# Editing an antibody Fv against an ASCH domain protein

The binder covered a patch of strands and adjoining loops on an ASCH domain protein from Bacilli, a surface where lysines, arginines and acidic residues lay among aromatic rings. Every structure and binding outcome here was computed, not measured.

Target sequence: MNERKTHELKILPEYFTAVASGIKRFEIRKNDRGYNVGDILRLNEYENGKYTGNVHVVEITYITDYAQQDNFVVLGIK

Starting Fv: VH: EVQLVQSGAEVKKPGESLKISCKGSGYTFTKYTIGWVRQMPGKGLEWMGDIYIEYSSKYYSEKFKVQVTISADKSISTAYLQWSSLKASDTAMYYCARDIYFGSAAFAYWGQGTLVTVSS VL: DIVMTQTPLSLSVTPGQPASISCRSSQSLLDVLGIQELHWYLQKPGQSPQLLIYEAKYRFEGVPDRFSGSGSGTDFTLKISRVEAEDVGVYYCMQSVQRPYTFGQGTKVEIK

This is the structural model for those sequences.
Amino acid sequence: MNERKTHELKILPEYFTAVASGIKRFEIRKNDRGYNVGDILRLNEYENGKYTGNVHVVEITYITDYAQQDNFVVLGIK
Amino acid sequence: EVQLVQSGAEVKKPGESLKISCKGSGYTFTKYTIGWVRQMPGKGLEWMGDIYIEYSSKYYSEKFKVQVTISADKSISTAYLQWSSLKASDTAMYYCARDIYFGSAAFAYWGQGTLVTVSS
Amino acid sequence: DIVMTQTPLSLSVTPGQPASISCRSSQSLLDVLGIQELHWYLQKPGQSPQLLIYEAKYRFEGVPDRFSGSGSGTDFTLKISRVEAEDVGVYYCMQSVQRPYTFGQGTKVEIK
């Protein structure tokens, strides 16, 4: 029954390009949204204090907080 | 135009409950965070907590965690700050504020404030 | 908790003269995305706070260009190039790199 959530996140241009090309397959984020495997991330490109309008959509495939600072998680994405 | 309109001033006695409101308009209410900020008389600003409306994801300052409840009603674009039992030390101005962009914790838009006076 | 320390706490300025307010944090405000999570607010007498500068250096829409922000890491500065009567009030810095979000104690700016 759990409906997958869609999370709107900001991402700087260098990382936007890396994720959009498929080279970068993870995101490190504060765990402030209650992420779950299967959730959707809308990565909004953010430059010079504003959103550019470019968005890339990925799905969370894995979550771990191993070796992270408190309140941070690594999100595996596809 | 983005606006946050708060409920009116309240005069209460210790031990009474209270729920104050913050109604947002001029934007998509569910896509932003509403934060609550306290200002005691003659004092500075204190972040109490916030709520990301879409998922009702709530975070509290430890100082306020057991003292207040933050909630929202999406159907009427309204966030709430609630006490179950007020103390005289809760006398303060309470502001709601919305972040500038989703994912940015800069509070760009502020309500007019709700003055809460708690006295015997 | 991250402690935010403003100096000075009070500032009296001749109209037309510059003003500078320092904000120092007990920990770096640089987040994992490379953003300085430091924001400046002005609370004019009897009014709600208003956002001036976000992410250390970006002016919020409608804020006059005589206001500028700078700094990184733990040291940040708000400058007013020519203080006007409407700039009177209390200035606060706030960090949002980690919860709980915390404000500086405020800097009261007055015209003399």

Binder residues are marked HC (heavy chain) or LC (light chain) and numbered sequentially along each chain, not by an antibody scheme. Each mutant was compared with the reference, the best design up to that point, initially the starting Fv.

## HC tyrosine 55 to leucine and HC phenylalanine 102 to arginine

This pair was predicted to impair binding severely. HC Tyr55 had lain against target Lys5, Thr6 and His7, hydrogen bonding to the Thr6 backbone, while HC Phe102 had covered target Glu8, Asn44 and Tyr51. The mutant could not be placed reliably, so the loss of aromatic packing was only a plausible cause.

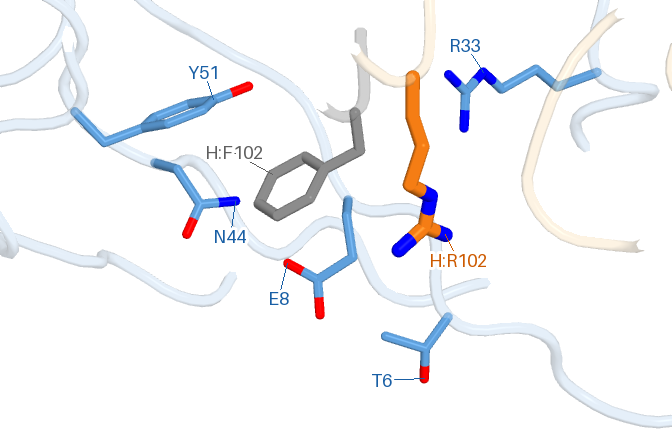
HC phenylalanine 102 to arginine, with the old side chain gray, the new one orange, and target residues including Glu8, Asn44 and Tyr51 blue. Each close-up shows one of several predicted models, with close polar atoms joined by dashes; a bond that most other predictions lack is treated as absent in the text.

## HC tyrosine 59 to arginine and HC serine 104 to glycine

Together these edits were predicted to impair binding. HC Tyr59 had hydrogen bonded to the backbone of target Asp32 and Arg33, whereas HC Ser104 had only grazed target Lys10. No dependable pose emerged to show what replaced those contacts.

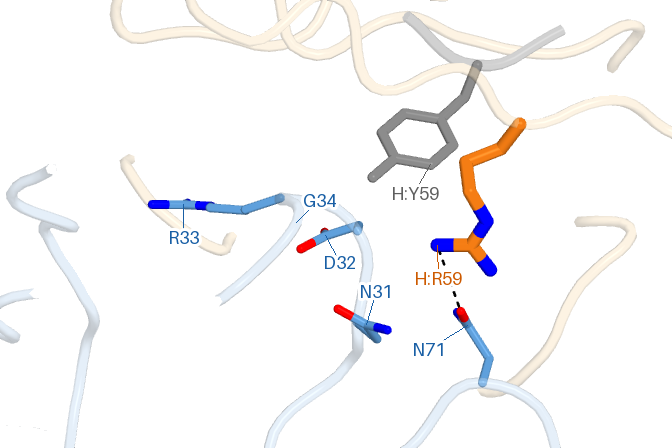
HC tyrosine 59 to arginine, near target Asp32 and Arg33.

## HC phenylalanine 102 to tryptophan and HC serine 104 to glutamate

Predicted binding was essentially unchanged, and the reference stood. HC Trp102 kept the packing on target Glu8, Asn44 and Tyr51, and HC Glu104 formed a salt bridge with target Lys10. That gain may have been offset by losing the backbone hydrogen bond from HC 102 to target Tyr51 and the contact of HC Tyr101 with target Lys50.

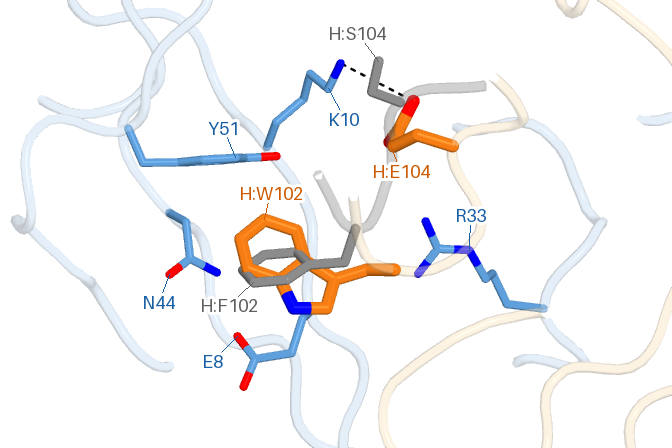
HC phenylalanine 102 to tryptophan and HC serine 104 to glutamate, with target Glu8, Lys10 and Tyr51.

## LC valine 32 to tryptophan

On its own, this edit was predicted to impair binding. LC Val32, in CDR-L1, had rested against target Phe72. The much larger indole may not have fitted there, although the mutant's placement was too uncertain to confirm it.

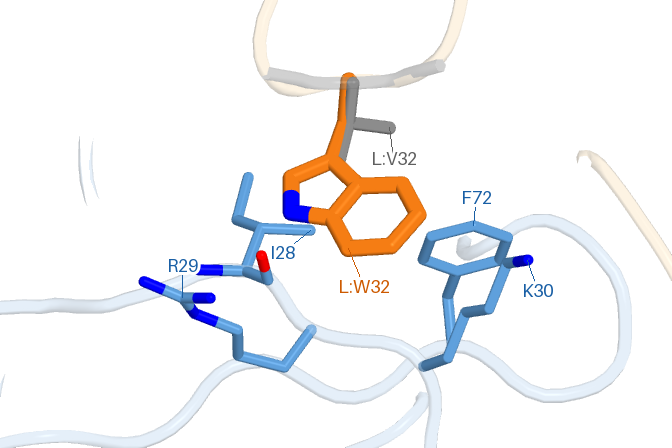
LC valine 32 to tryptophan, beside target Ile28, Arg29 and Phe72.

## HC glycine 103 to aspartate and LC glutamine 98 to aspartate

This mutant was predicted to improve binding and became the reference. Both original residues had scarcely reached the target. In CDR-H3, HC Asp103 now formed a salt bridge with target Arg33, packed against target Leu9 and Lys10, and made backbone hydrogen bonds with that lysine. In CDR-L3, LC Asp98 paired with target Lys30.

Matching carboxylates to basic residues probably outweighed a lost contact between LC Ile35 and target Leu12, but neither edit could be credited alone.

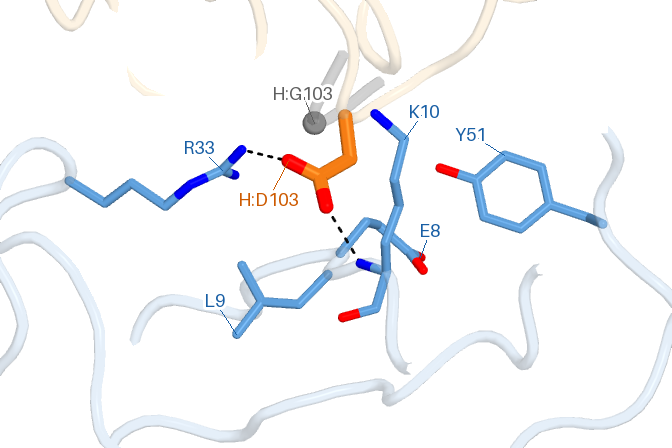
HC glycine 103 to aspartate, with target Leu9, Lys10 and Arg33.

## HC tyrosine 55 to lysine and HC aspartate 103 to arginine

These edits were predicted to impair binding greatly. They removed the hydroxyl suited to the target Thr6 backbone and the carboxylate paired with target Arg33. New positive charges near target Lys5, Lys10 and Arg33 suggested repulsion, though there was no trustworthy pose to inspect.

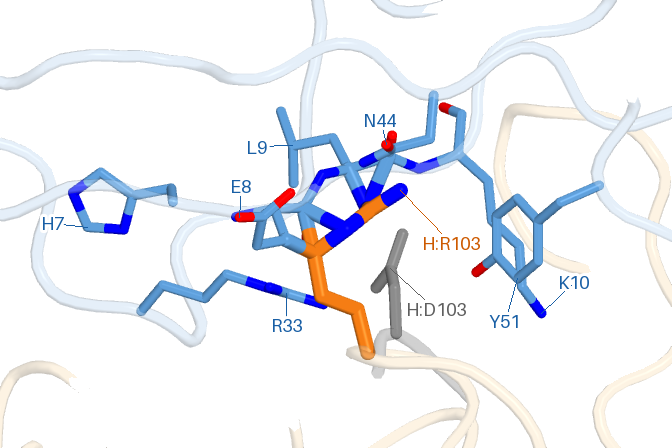
HC aspartate 103 to arginine, near target Glu8, Lys10 and Arg33.

## HC aspartate 103 to isoleucine and LC valine 97 to glutamine

Impaired binding was predicted for this mutant. HC Ile103 lay against target Glu8, Leu9 and Tyr51 but gave up the bonds to target Lys10 and Arg33, while LC Gln97 preserved the backbone hydrogen bond to target Lys30. HC Tyr55 and HC Tyr59 also lost hydrogen bonds to the target backbone. New contacts elsewhere with target Glu8 and Lys10 apparently did not compensate.

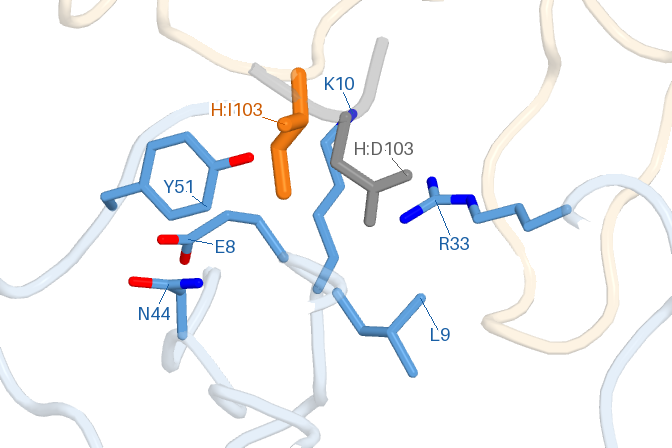
HC aspartate 103 to isoleucine, among target Glu8, Leu9, Arg33 and Tyr51.

## HC tyrosine 101 to methionine and LC glutamate 55 to valine

The combination was predicted to impair binding sharply. HC Met101 still met target Tyr46 and Tyr51. LC Glu55, in CDR-L2, had made a salt bridge to target Lys10 and a hydrogen bond to target Tyr46, whereas valine merely brushed that ring. Losing the acid seemed the likelier cause, even though LC Glu37 picked up a bridge to target Lys10.

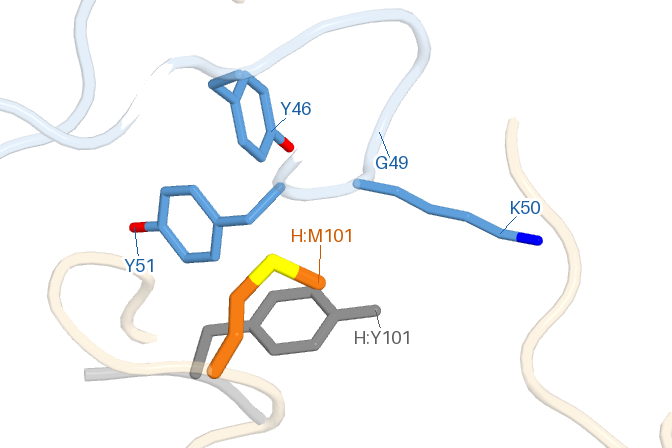
HC tyrosine 101 to methionine, beside target Tyr46 and Tyr51.

## HC phenylalanine 102 to glycine and HC aspartate 103 to glycine

A large impairment of binding was predicted. The edits stripped away the ring lying on target Glu8, Asn44 and Tyr51 and the charge facing target Arg33. Adjacent glycines may also have loosened CDR-H3, but the mutant's position on the target remained unresolved.

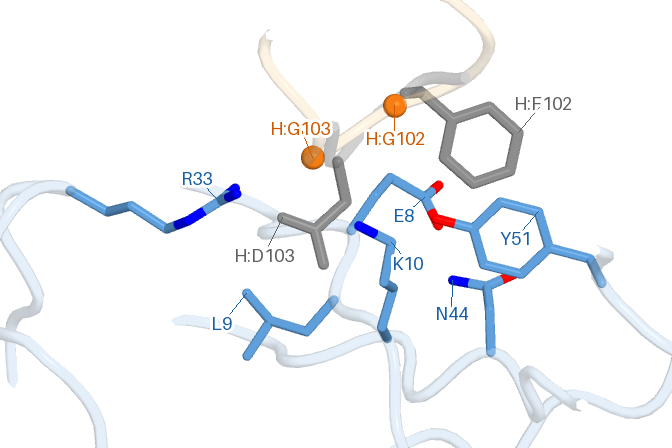
HC phenylalanine 102 to glycine and HC aspartate 103 to glycine, overlaid on the earlier design's pose near target Glu8, Lys10, Arg33 and Tyr51.

## HC serine 104 to tryptophan and LC isoleucine 35 to tyrosine

This pair was predicted to impair binding. HC Trp104 reached target Tyr46, and LC Tyr35 added a contact with target Leu12. However, HC Phe102 left target Asn44, and HC Asp103 lost its packing on target Leu9 and a backbone hydrogen bond to target Lys10. The bulky rings may have displaced CDR-H3.

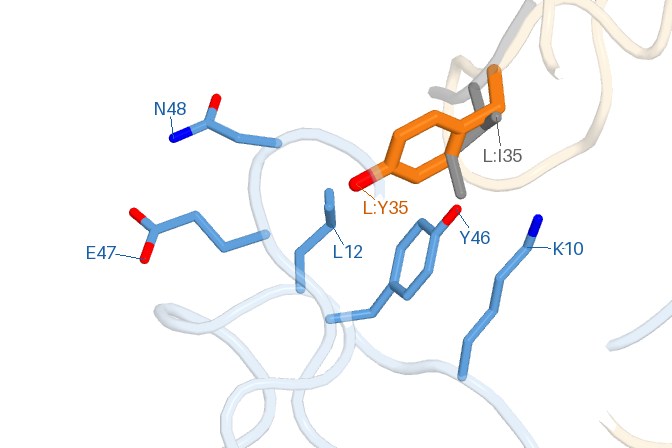
LC isoleucine 35 to tyrosine, with target Lys10, Leu12 and Tyr46.

## HC serine 104 to isoleucine

The edit was predicted to improve binding and was carried forward. Where serine had skimmed target Lys10, HC Ile104 settled against target Tyr46 and Tyr51, suggesting that a medium-sized hydrophobic side chain suited those rings. HC Tyr101 lost contact with target Tyr46, but LC Val32 reached target Arg29 and LC Glu37 bridged to target Lys10.

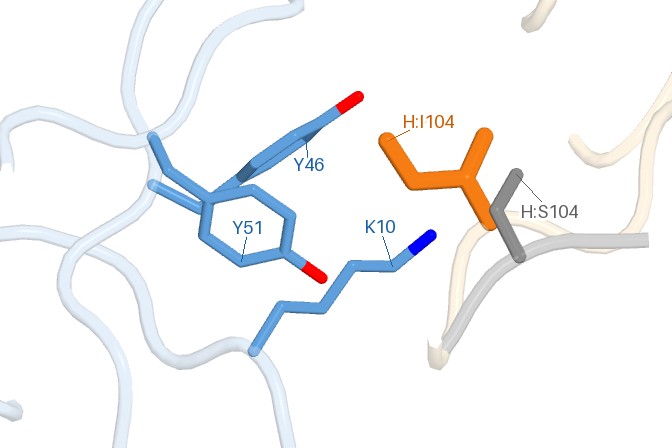
HC serine 104 to isoleucine, with target Lys10, Tyr46 and Tyr51.

## HC serine 57 to valine and LC tyrosine 58 to phenylalanine

These edits were predicted to impair binding. HC 57 stayed at the fringe of the interface, and LC Phe58 covered target Asn48 and Gly49 as tyrosine had. The contacts did not explain the result.

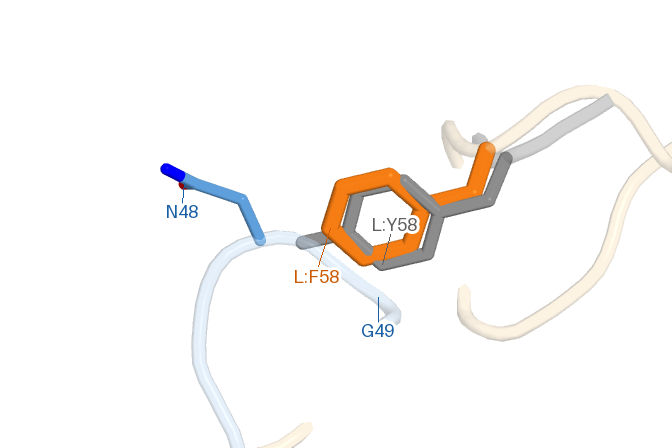
LC tyrosine 58 to phenylalanine, beside target Asn48 and Gly49.

## HC phenylalanine 102 to proline and LC isoleucine 35 to leucine

Predicted binding improved, making this mutant the reference. HC Pro102 packed only on target Glu8 but kept the backbone hydrogen bond to target Tyr51, and LC Leu35 retained contact with target Lys10 and Tyr46.

Target Lys10 gained packing from HC Ile104 and a salt bridge from LC Asp31 while losing some contact with HC Asp103, and LC Leu33 reached target Leu12. The benefit may therefore have come from neighbouring residues settling differently.

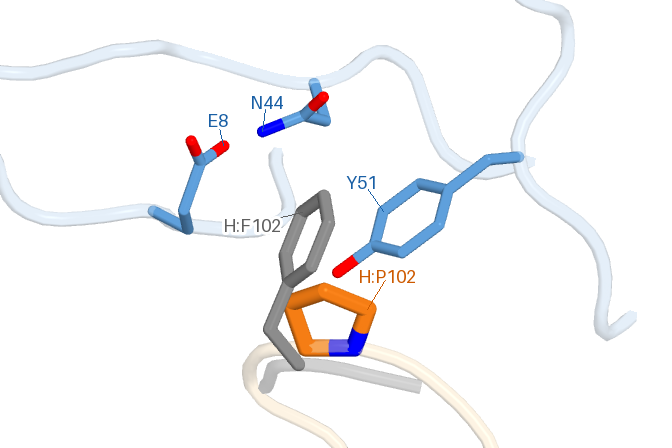
HC phenylalanine 102 to proline, with target Glu8, Asn44 and Tyr51.

## LC leucine 35 to isoleucine

This reversal was predicted to impair binding, so leucine stayed. Both isomers touched target Lys10 and Tyr46, but with isoleucine HC Ile104 lost its contact with that lysine. Side-chain branching thus appeared to affect nearby packing. The result supported LC Leu35 in this background, without establishing whether HC Pro102 helped.

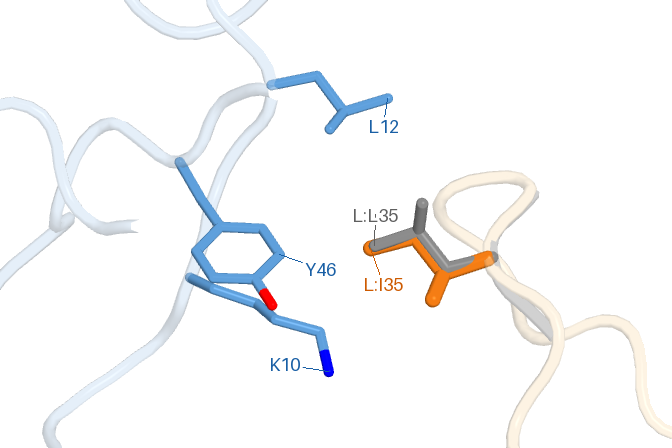
LC leucine 35 to isoleucine, with target Lys10, Leu12 and Tyr46.

## HC alanine 105 to lysine

The edit left predicted binding about the same and was not kept. Neither residue made lasting contact with the target, which probably explained why the added charge was tolerated.

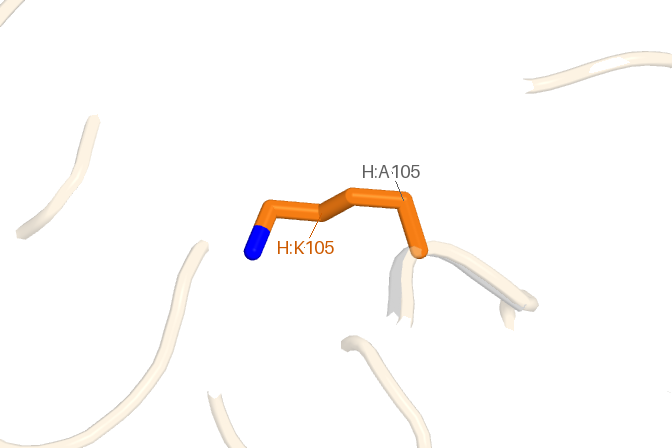
HC alanine 105 to lysine, with no target residue near enough to draw.

## HC tyrosine 52 to phenylalanine and HC tyrosine 55 to phenylalanine

Removing both hydroxyls was predicted to impair binding. HC Phe55 lay on target Lys5 and His7 but lacked the hydrogen bond to the target Thr6 backbone. HC 52 lost its faint contact with target Glu8, and HC Pro102 also left that residue. The missing hydrogen bond was a plausible cause, apparently not offset when LC Arg99 traded a hydrogen bond for a salt bridge with target Asp32.

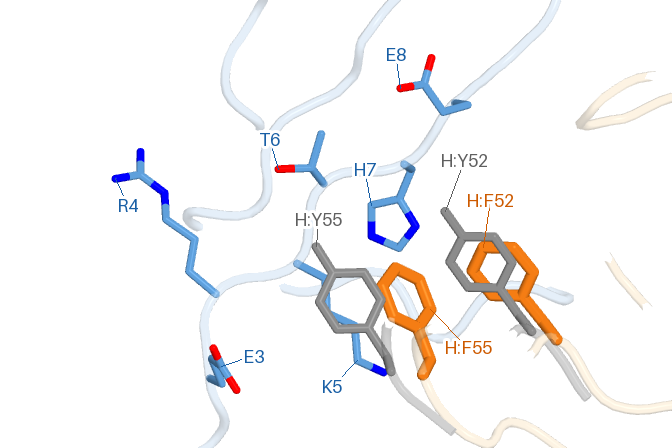
HC tyrosine 52 to phenylalanine and HC tyrosine 55 to phenylalanine, near target Lys5, Thr6, His7 and Glu8.

## The final design

The best design carried HC Pro102, HC Asp103, HC Ile104, LC Leu35 and LC Asp98. Together they were predicted to improve binding greatly over the start, with a confidently modelled interface.

Final Fv: VH: EVQLVQSGAEVKKPGESLKISCKGSGYTFTKYTIGWVRQMPGKGLEWMGDIYIEYSSKYYSEKFKVQVTISADKSISTAYLQWSSLKASDTAMYYCARDIYPDIAAFAYWGQGTLVTVSS VL: DIVMTQTPLSLSVTPGQPASISCRSSQSLLDVLGLQELHWYLQKPGQSPQLLIYEAKYRFEGVPDRFSGSGSGTDFTLKISRVEAEDVGVYYCMQSVDRPYTFGQGTKVEIK

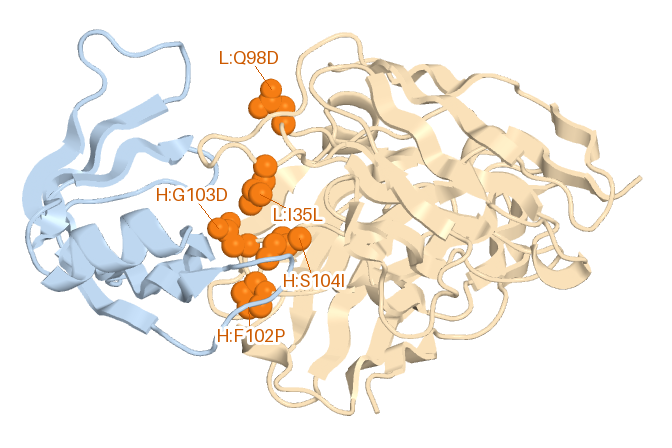
The whole final complex, with the target pale blue, the binder pale orange and the side chains that differ from the start as orange spheres.

## What this target wants from a binder

The predictions favored acids facing the target's basic residues: HC Asp103 at target Arg33, LC Asp98 at target Lys30, and LC Asp31, LC Glu37 and LC Glu55 around target Lys10. Beside these, they favored medium-sized aliphatic side chains, with HC Ile104 on target Tyr46 and Tyr51, LC Leu35 on target Lys10 and Tyr46, and LC Val32 on target Phe72. These aliphatic preferences were the ones supported by single edits.

Paired edits suggested keeping tyrosine at HC 55 and HC 59 to hydrogen bond with the target backbone, while HC 102 did not need an aromatic ring. The predictions disfavored tryptophan at LC 32 and, with individual blame less certain, positive charges at HC 55, 59, 102 or 103, large rings at HC 104 and LC 35 together, adjacent glycines at HC 102 and 103, and removal of the acid at HC 103 or LC 55.